# Designing a minibinder against an acyl carrier protein

The target, an acyl carrier protein from Actinomycetota (possibly a single domain of it): MDDAKAFEQFKECAVKVLGVSPDKVVMEANFAEDLDADSLDIVELVMELEDSFSIKVEESELEGVDTVGGAFNLVKGKIA

The starting binder, 80 residues long: SRRELRALVVEALTTDDPAESRRLAERVLAEFPDVEDAVRKVRSVLDDAEARGFPGSIIWQLYRQFVSLVRERERAEAAQ

Co-folded model of the target and the binder:
């Protein structure tokens, strides 16, 4: 899957779950600081991503994932 | 009561039935109206279960179902 197409699909999930403007969903954005996402929002986003991309994410894989770019890179690693 | 919460969570971990997990989460939210307190208590019980040897993947699945239910209720209340 093309990275640009994958990121647009990821952004749709983030907009849907977090209720944020698409403009705010950029690689360097911090979930807590920039998107006002708490830990429960992140859990819900992960569930949406699993459904959207047909992937499975374990809790330990989320350690240290605090930015959009971190989450997107995790998803890309699971698609390949 | 914490003992009742612990018993409900252990039953959910041993059932593997998503419908039973949802019913147990609904009972937790009915008994602990402060959602943030309820989430902390559930997380604490699940962490204890992991320390006792319950599989981390099952604990993660149950926690995600609980979070989803909490968020569904919060969104429904906010939309009113």
């Amino acid at each position: 899957m093309d990275d640009a197409k994958a990121f647009e699909q990821f952004k749709e999930c983030a907009v849907k779950v977090l209720g944020v403007s698409p403009d705010k969903v950029v690689m360097e954005a911090n979930f807590a600081e920039d998107l006002d996402a708490d830990s429960l929002d992140i859990v819900e986003l992960v569930m949406e991503l699993e459904d959207s991309f047909s992937i499975k994410v374990e809790e330990s894989e989320l350690e240290g994932v605090d930015t959009v770019g971190g989450a997107f890179n995790l998803v890309k690693g699971k698609i390949a | 009561s914490r003992r009742e919460l612990r018993a409900l969570v252990v039953e959910a971990l041993t059932t593997d039935d998503p419908a039973e997990s949802r019913r147990l989460a609904e009972r937790v939210l009915a008994e602990f109206p402060d959602v943030e307190d309820a989430v902390r208590k559930v997380r604490s019980v699940l962490d204890d279960a992991e320390a006792r040897g319950f599989p981390g993947s099952i604990i993660w699945q149950l926690y995600r179902q609980f979070v989803s239910l909490v968020r569904e209720r919060e969104r429904a209340e906010a939309a009113q």

The site is largely helical. The target's hydrophobic L40, V43, V46, M47 and L62 lie among its acidic D38, D41, E44, E48, E50, D51 and E59. All structures and effects on binding described here are estimates from computer modelling, presumably reasonable but never measured.

The starting binder meets this surface with helices 3 and 4. Its V39 touches target L40, V67 rests on target L40 and V43, and W60 lies against target V43, E58, E59 and L62. Binder R43, R64, R71 and R75 form salt bridges. This design is the first baseline, and any mutant that improves on the baseline replaces it. Residues belong to the binder unless marked as the target's.

1. V67L, in helix 4, is computed to be favorable. Valine rests on target L40 and V43, whereas the longer leucine lies against target E44 and M47, and the binder shifts on the site. R43 leaves target E59 to pair with target D38 and D41 and touch the neighboring L40. V39 loses its contact, and W60 its hydrogen bond to the backbone of target V57. The gain may owe as much to this rearrangement as to the leucine itself. V67L enters the baseline.

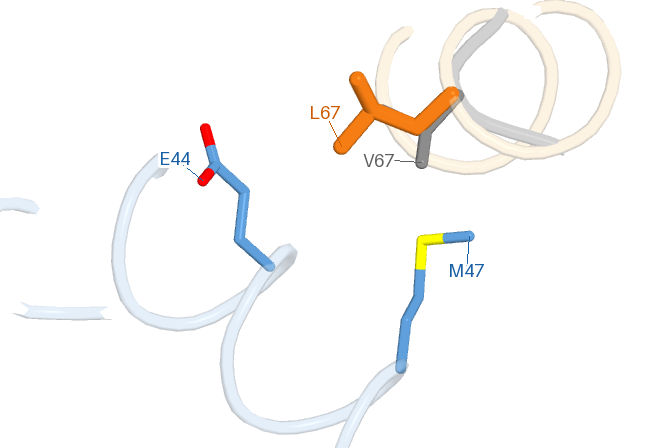
V67L near target E44 and M47, with the old binder laid onto the new pose, the old side chain in gray, the new in orange and target residues in blue. These views use one predicted model apiece and draw its polar contacts as dashes; a bond that most other predictions lack is treated as absent in the text.

2. With R43Y/D47V, in helix 3, predicted affinity falls sharply. Baseline R43 forms salt bridges with target D38, D41 and E44, while D47 sits near the like charge of target D38. The mutant cannot be placed reliably on the target. Losing the cation probably outweighs any relief of repulsion, although the substitutions are not tested separately here.

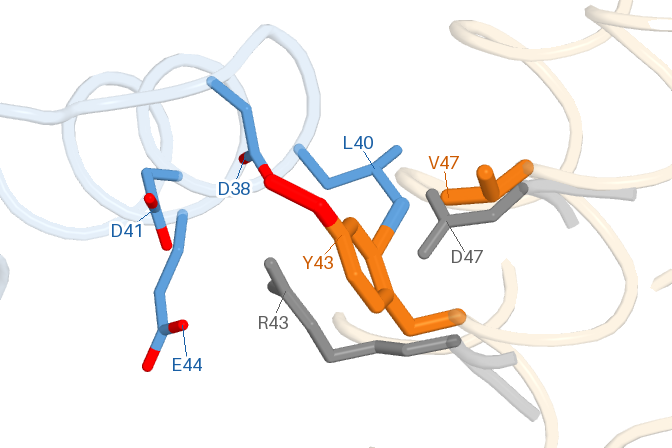
R43Y/D47V beside target D38, L40, D41 and E44.

3. W60F, in helix 4, leaves predicted affinity about the same. Phenylalanine keeps the contacts with target V43, E59 and L62 but no longer reaches target V46, and R64 gains a hydrogen bond to the backbone of target V57. The smaller ring appears sufficient for this patch. The baseline retains W60.

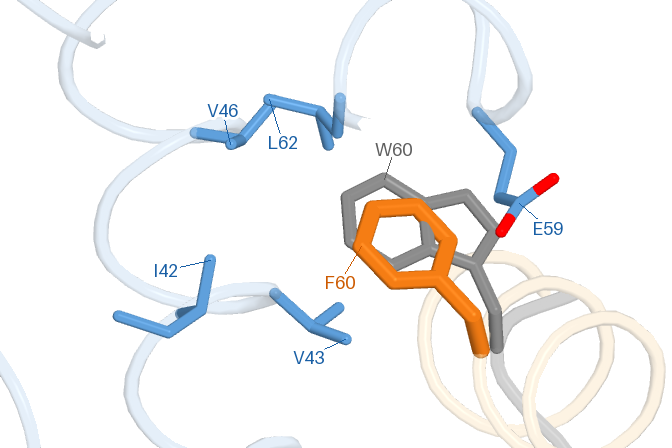
W60F among target I42, V43, V46, E59 and L62.

4. The charge reversal R71E, in helix 4, is computed to be unfavorable. Arginine lies along target M47 and pairs with target E48 and D51. Glutamate would bring a negative charge to those carboxylates, which may explain why no dependable binding mode emerges.

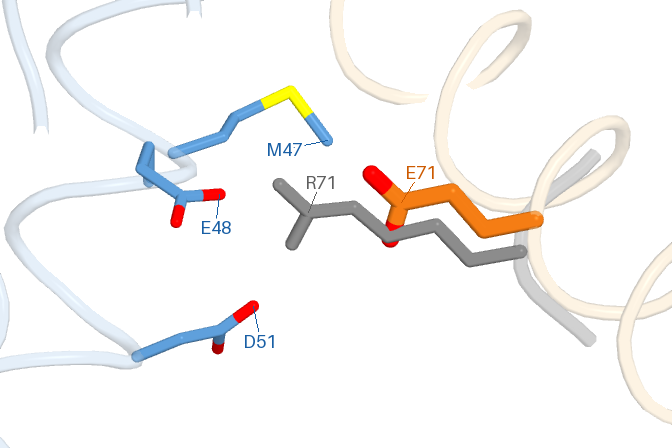
R71E with target M47, E48 and D51.

5. Predicted affinity falls steeply for R64M/R71N. Both helix 4 arginines touch target M47, with R64 bridging to target E50 and R71 to target E48 and D51. Neutral replacements cannot form these ion pairs, and the mutant's position is uncertain. Any benefit from removing the charge of R64 near target K56 seems too small to compensate.

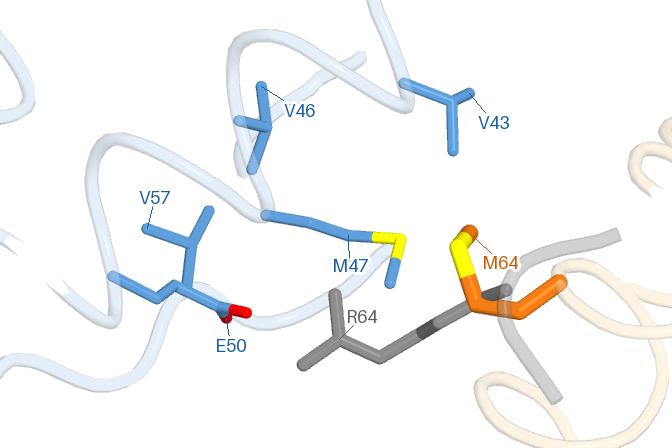
R64M near target V43, V46, M47, E50 and V57.

6. E4A/I59P/Y63R/L67V is computed to be strongly unfavorable. E4, in helix 1, has no lasting contact with the target. In helix 4, I59 grazes target L40, Y63 covers target L40, V43 and E44 and hydrogen-bonds to the last, and L67 meets target E44 and M47. No convincing complex is predicted. Proline may disturb the helix while the changes at 63 and 67 erode packing, but their shares are unknown.

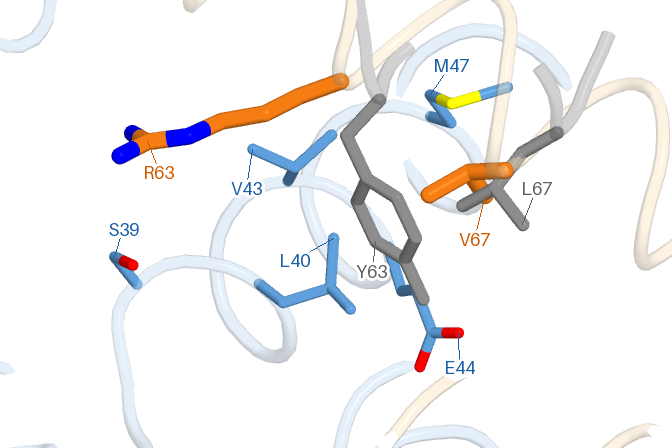
Y63R/L67V facing target S39, L40, V43, E44 and M47.

7. Y63L alone brings a large fall in predicted affinity. Leucine is hydrophobic, but it has neither the broad ring that covers target L40, V43 and E44 nor the hydroxyl that bonds to that glutamate. The mutant finds no well-defined placement, suggesting that hydrophobicity alone is insufficient at this position.

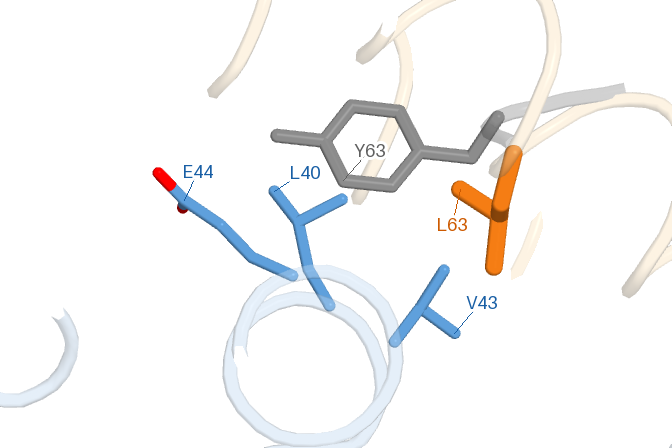
Y63L with target L40, V43 and E44.

8. For R43V/E50F/S57R/L67V, the computed effect is highly unfavorable. Binder E50, in helix 3, only brushes target S39, as S57, in helix 4, does target E59. The likelier costs are the loss of the R43 salt bridges and the shorter reach of valine toward target E44 and M47. With several substitutions and no trustworthy model of the complex, this remains an inference.

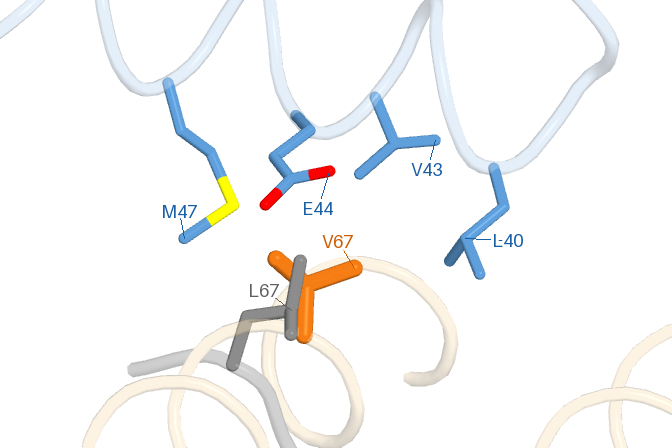
L67V near target L40, V43, E44 and M47.

9. Predicted affinity falls with R71Q. Glutamine makes only glancing contact with target M47 and lacks the arginine's salt bridges to target E48 and D51. Since a neutral side chain is also worse, repulsion is probably only part of the explanation for R71E. The length and positive charge of arginine may both contribute.

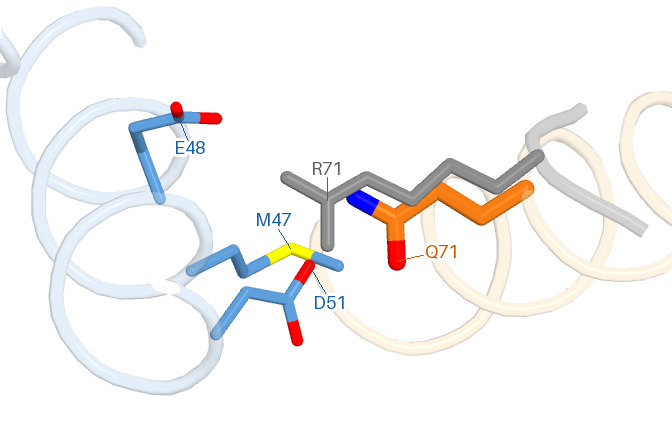
R71Q beside target M47, E48 and D51.

10. R43E/I59V is computed to be very unfavorable. Glutamate replaces the cation facing target D38, D41 and E44, and the binder's orientation becomes uncertain. Charge repulsion is the most plausible cause, since I59 only skims target L40, though a cost from valine's weak helix preference cannot be excluded.

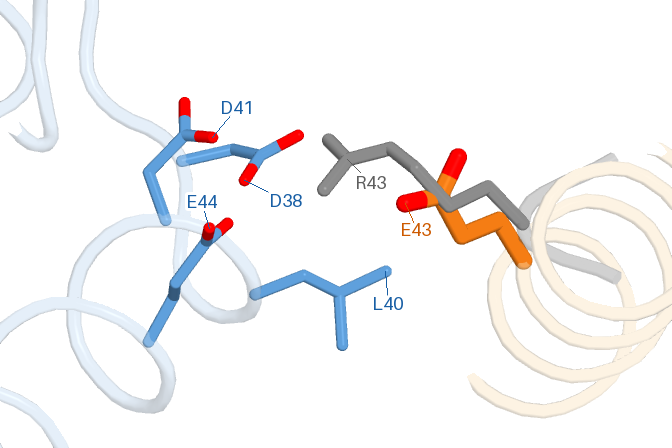
R43E facing target D38, L40, D41 and E44.

11. With R43M/Y63Q, predicted affinity falls a long way. Methionine keeps a long nonpolar stem without arginine's charge, and glutamine can hydrogen-bond but lacks tyrosine's ring. Both original residues engage target L40 and E44, so the substitutions probably weaken the same part of the interface. The modelled complex is too uncertain to assign new contacts.

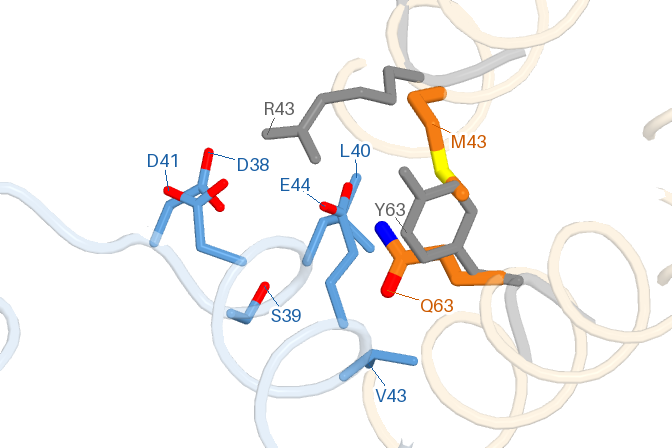
R43M/Y63Q laid onto the earlier design's pose, with target D38, L40, D41, V43 and E44.

12. With S44R/D47L/W60F/S68T, predicted affinity rises sharply. D47 holds a negative charge near target D38, whereas L47 packs against target D38 and L40. F60 covers the same residues as tryptophan, and R64 gains a hydrogen bond to the backbone of target V57. Position 44, in helix 3, still has no steady contact, and position 68, in helix 4, still only brushes target M47. Trading repulsion for packing at 47 is an attractive explanation, particularly as W60F alone is neutral, but no mutant isolates it. All four substitutions enter the baseline.

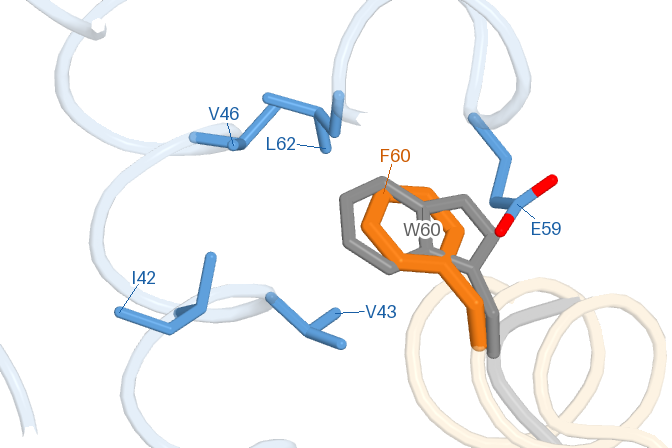
W60F with target I42, V43, V46, E59 and L62.

13. A76R, near the end of helix 4, is computed to be favorable. Neither residue makes steady contact with the target, so the contacts do not explain the gain. Long-range attraction to an acidic protein is one possibility. R76 is carried forward.

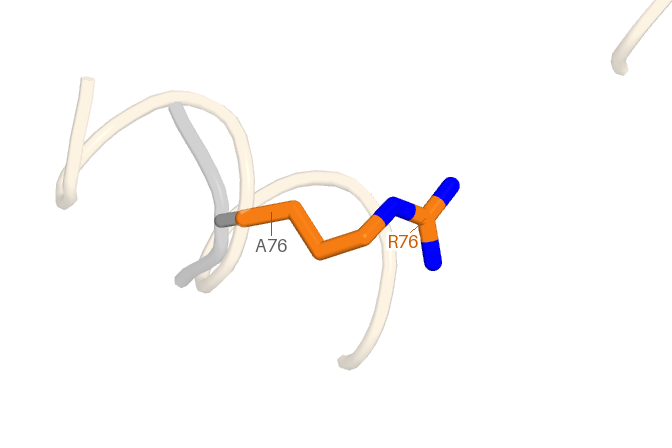
A76R, with no target residue close enough to draw.

14. F60Y is computed to be roughly neutral. Both rings rest on target V43, E59 and L62. R64 loses its hydrogen bond to the backbone of target V57 without evident cost, which suggests that this bond is dispensable. F60 stays in the baseline.

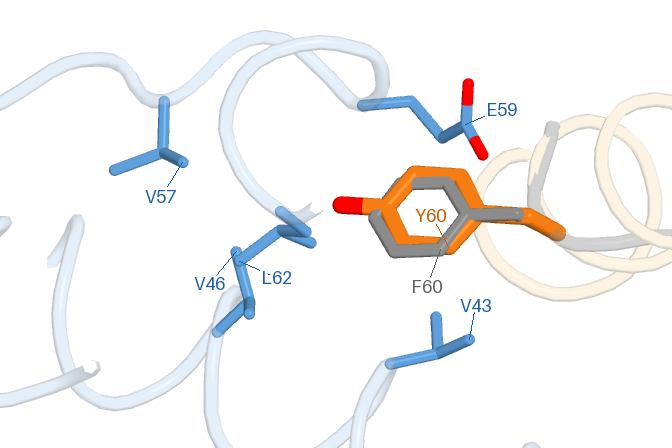
F60Y among target V43, V46, V57, E59 and L62.

15. Predicted affinity falls greatly for T15S/Q61S/Y63A/L67T. A63 retains only target V43, giving up the tyrosine's packing on target L40 and E44 and its hydrogen bond. T67 keeps target M47 but loses target E44, as does R43. New contacts appear, with S61 in helix 4 touching target E59, R64 pairing with that same acid, and S57 hydrogen-bonding to target E63. They apparently cannot offset the losses around target E44. Loop position 15 remains outside the interface.

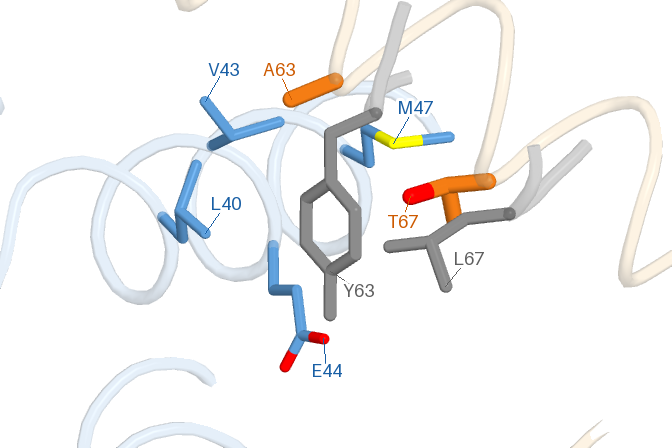
Y63A/L67T beside target L40, V43, E44 and M47.

16. Y63I/R71W is computed to be strongly unfavorable. Isoleucine removes the ring and hydroxyl presented to target L40, V43 and E44, while tryptophan cannot reproduce the salt bridge from R71 to target D51. No reliable arrangement is found. The result agrees with the earlier single substitutions at both positions, so each may contribute.

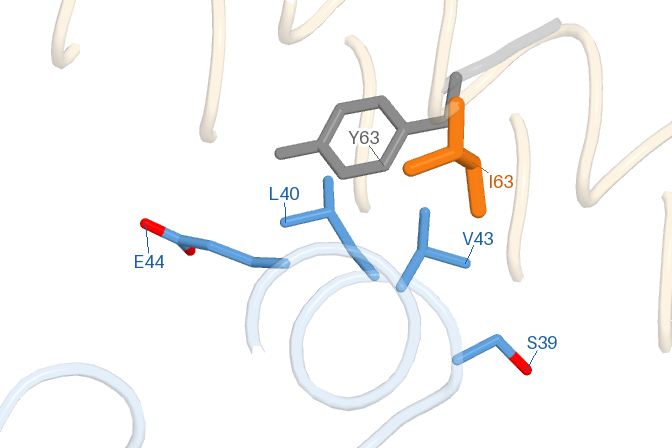
Y63I near target S39, L40, V43 and E44.

17. Predicted affinity rises with P33E/L62V. Position 33 lies in a loop and 62 in helix 4, and neither has a persistent target contact before or after. The interface offers no explanation, though an effect on the binder's own fold is conceivable. Both substitutions join the baseline.

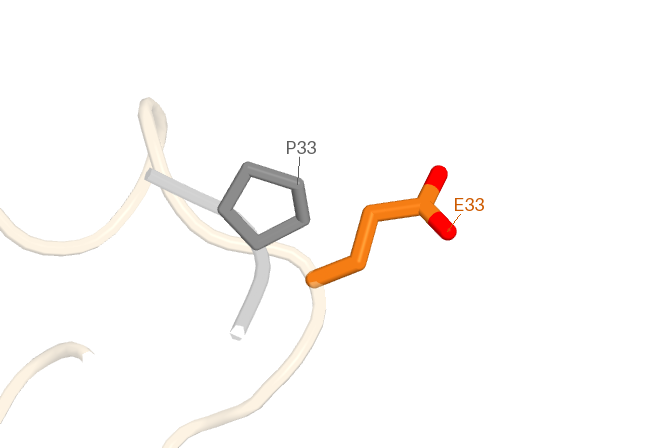
P33E, with no target residue near enough to show.

18. The reversion F60W is computed to be unfavorable. Tryptophan touches target V43, E59 and L62 just as phenylalanine does, while R64 loses its bond to the backbone of target V57. F60Y loses that bond without penalty, so the contacts do not fully account for the result. Because the two residues are about equal in mutant 3, tolerance of the larger ring may depend on the surrounding sequence.

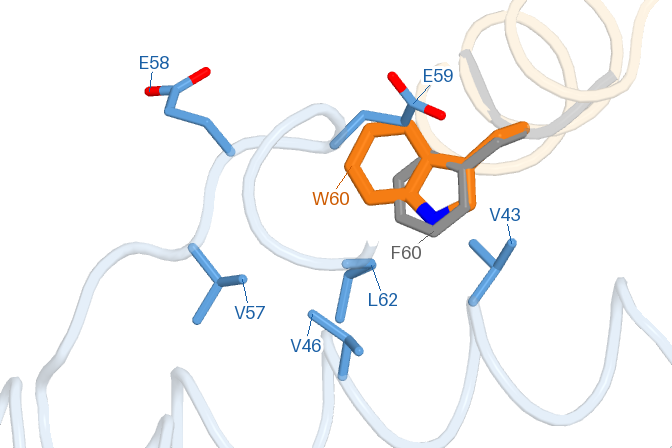
F60W among target V43, V46, V57, E58, E59 and L62.

19. R43Y on its own produces a steep fall in predicted affinity. Tyrosine packs against target D38 and L40 and hydrogen-bonds to that aspartate, but the salt bridges to target D38, D41 and E44 are gone. L47 also loses contact with target D38, and Y63 loses both its packing and its hydrogen bond with target E44. A neutral donor appears to be a poor replacement for a cation in this acidic cluster, and the baseline keeps R43.

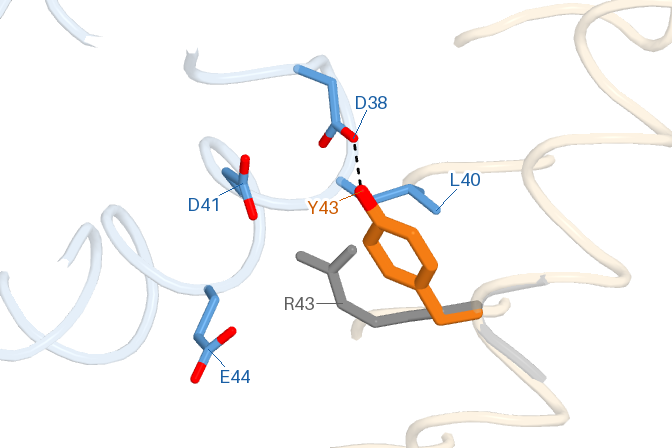
R43Y with target D38, L40, D41 and E44.

The best design overall is mutant 17, which carries P33E/S44R/D47L/W60F/L62V/V67L/S68T/A76R. Its predicted affinity is far above that of the start, and its interface is modelled with confidence.

Its sequence is: SRRELRALVVEALTTDDPAESRRLAERVLAEFEDVEDAVRKVRRVLLDAEARGFPGSIIFQVYRQFLTLVRERERREAAQ

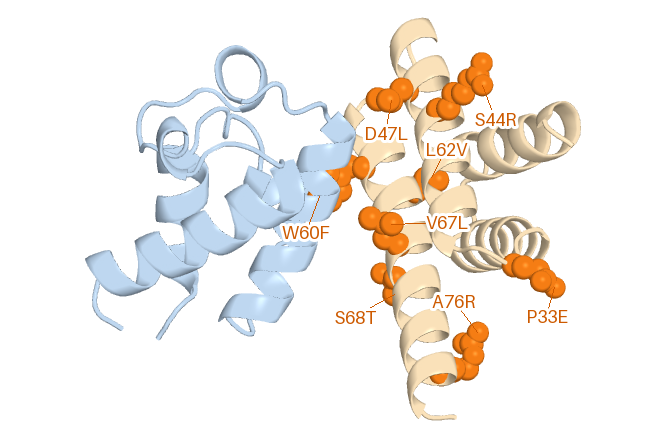
The whole final complex, with the target in pale blue, the binder in pale orange and side chains that differ from the start as orange spheres.

The predictions favor a binder that covers target L40, V43, M47 and L62 with nonpolar side chains and meets the surrounding acids with arginine. On helix 3, this means R43 against target D38, D41 and E44. L46 and L47 pack on target L40, and binder E50 hydrogen-bonds to target S39, although the separate value of these three residues is untested.

On helix 4, the predictions favor tyrosine at 63, combining a broad ring with a hydrogen bond to target E44, and leucine over valine at 67. Position 60 suits phenylalanine or tyrosine, with tryptophan equal or worse depending on the background. R64 pairs with target E50 but is never varied alone. Arginine is preferred at 71, where the final model shows packing and a backbone hydrogen bond with target M47 in place of the earlier salt bridges.

The changes predicted to weaken binding, and so to avoid, are removing or reversing the charge at 43 or 71 and replacing Y63 with a nonaromatic residue. An acid at 47, next to target D38, is probably also best avoided. Substitutions outside the contact surface can raise predicted affinity as well, for reasons the contacts do not reveal.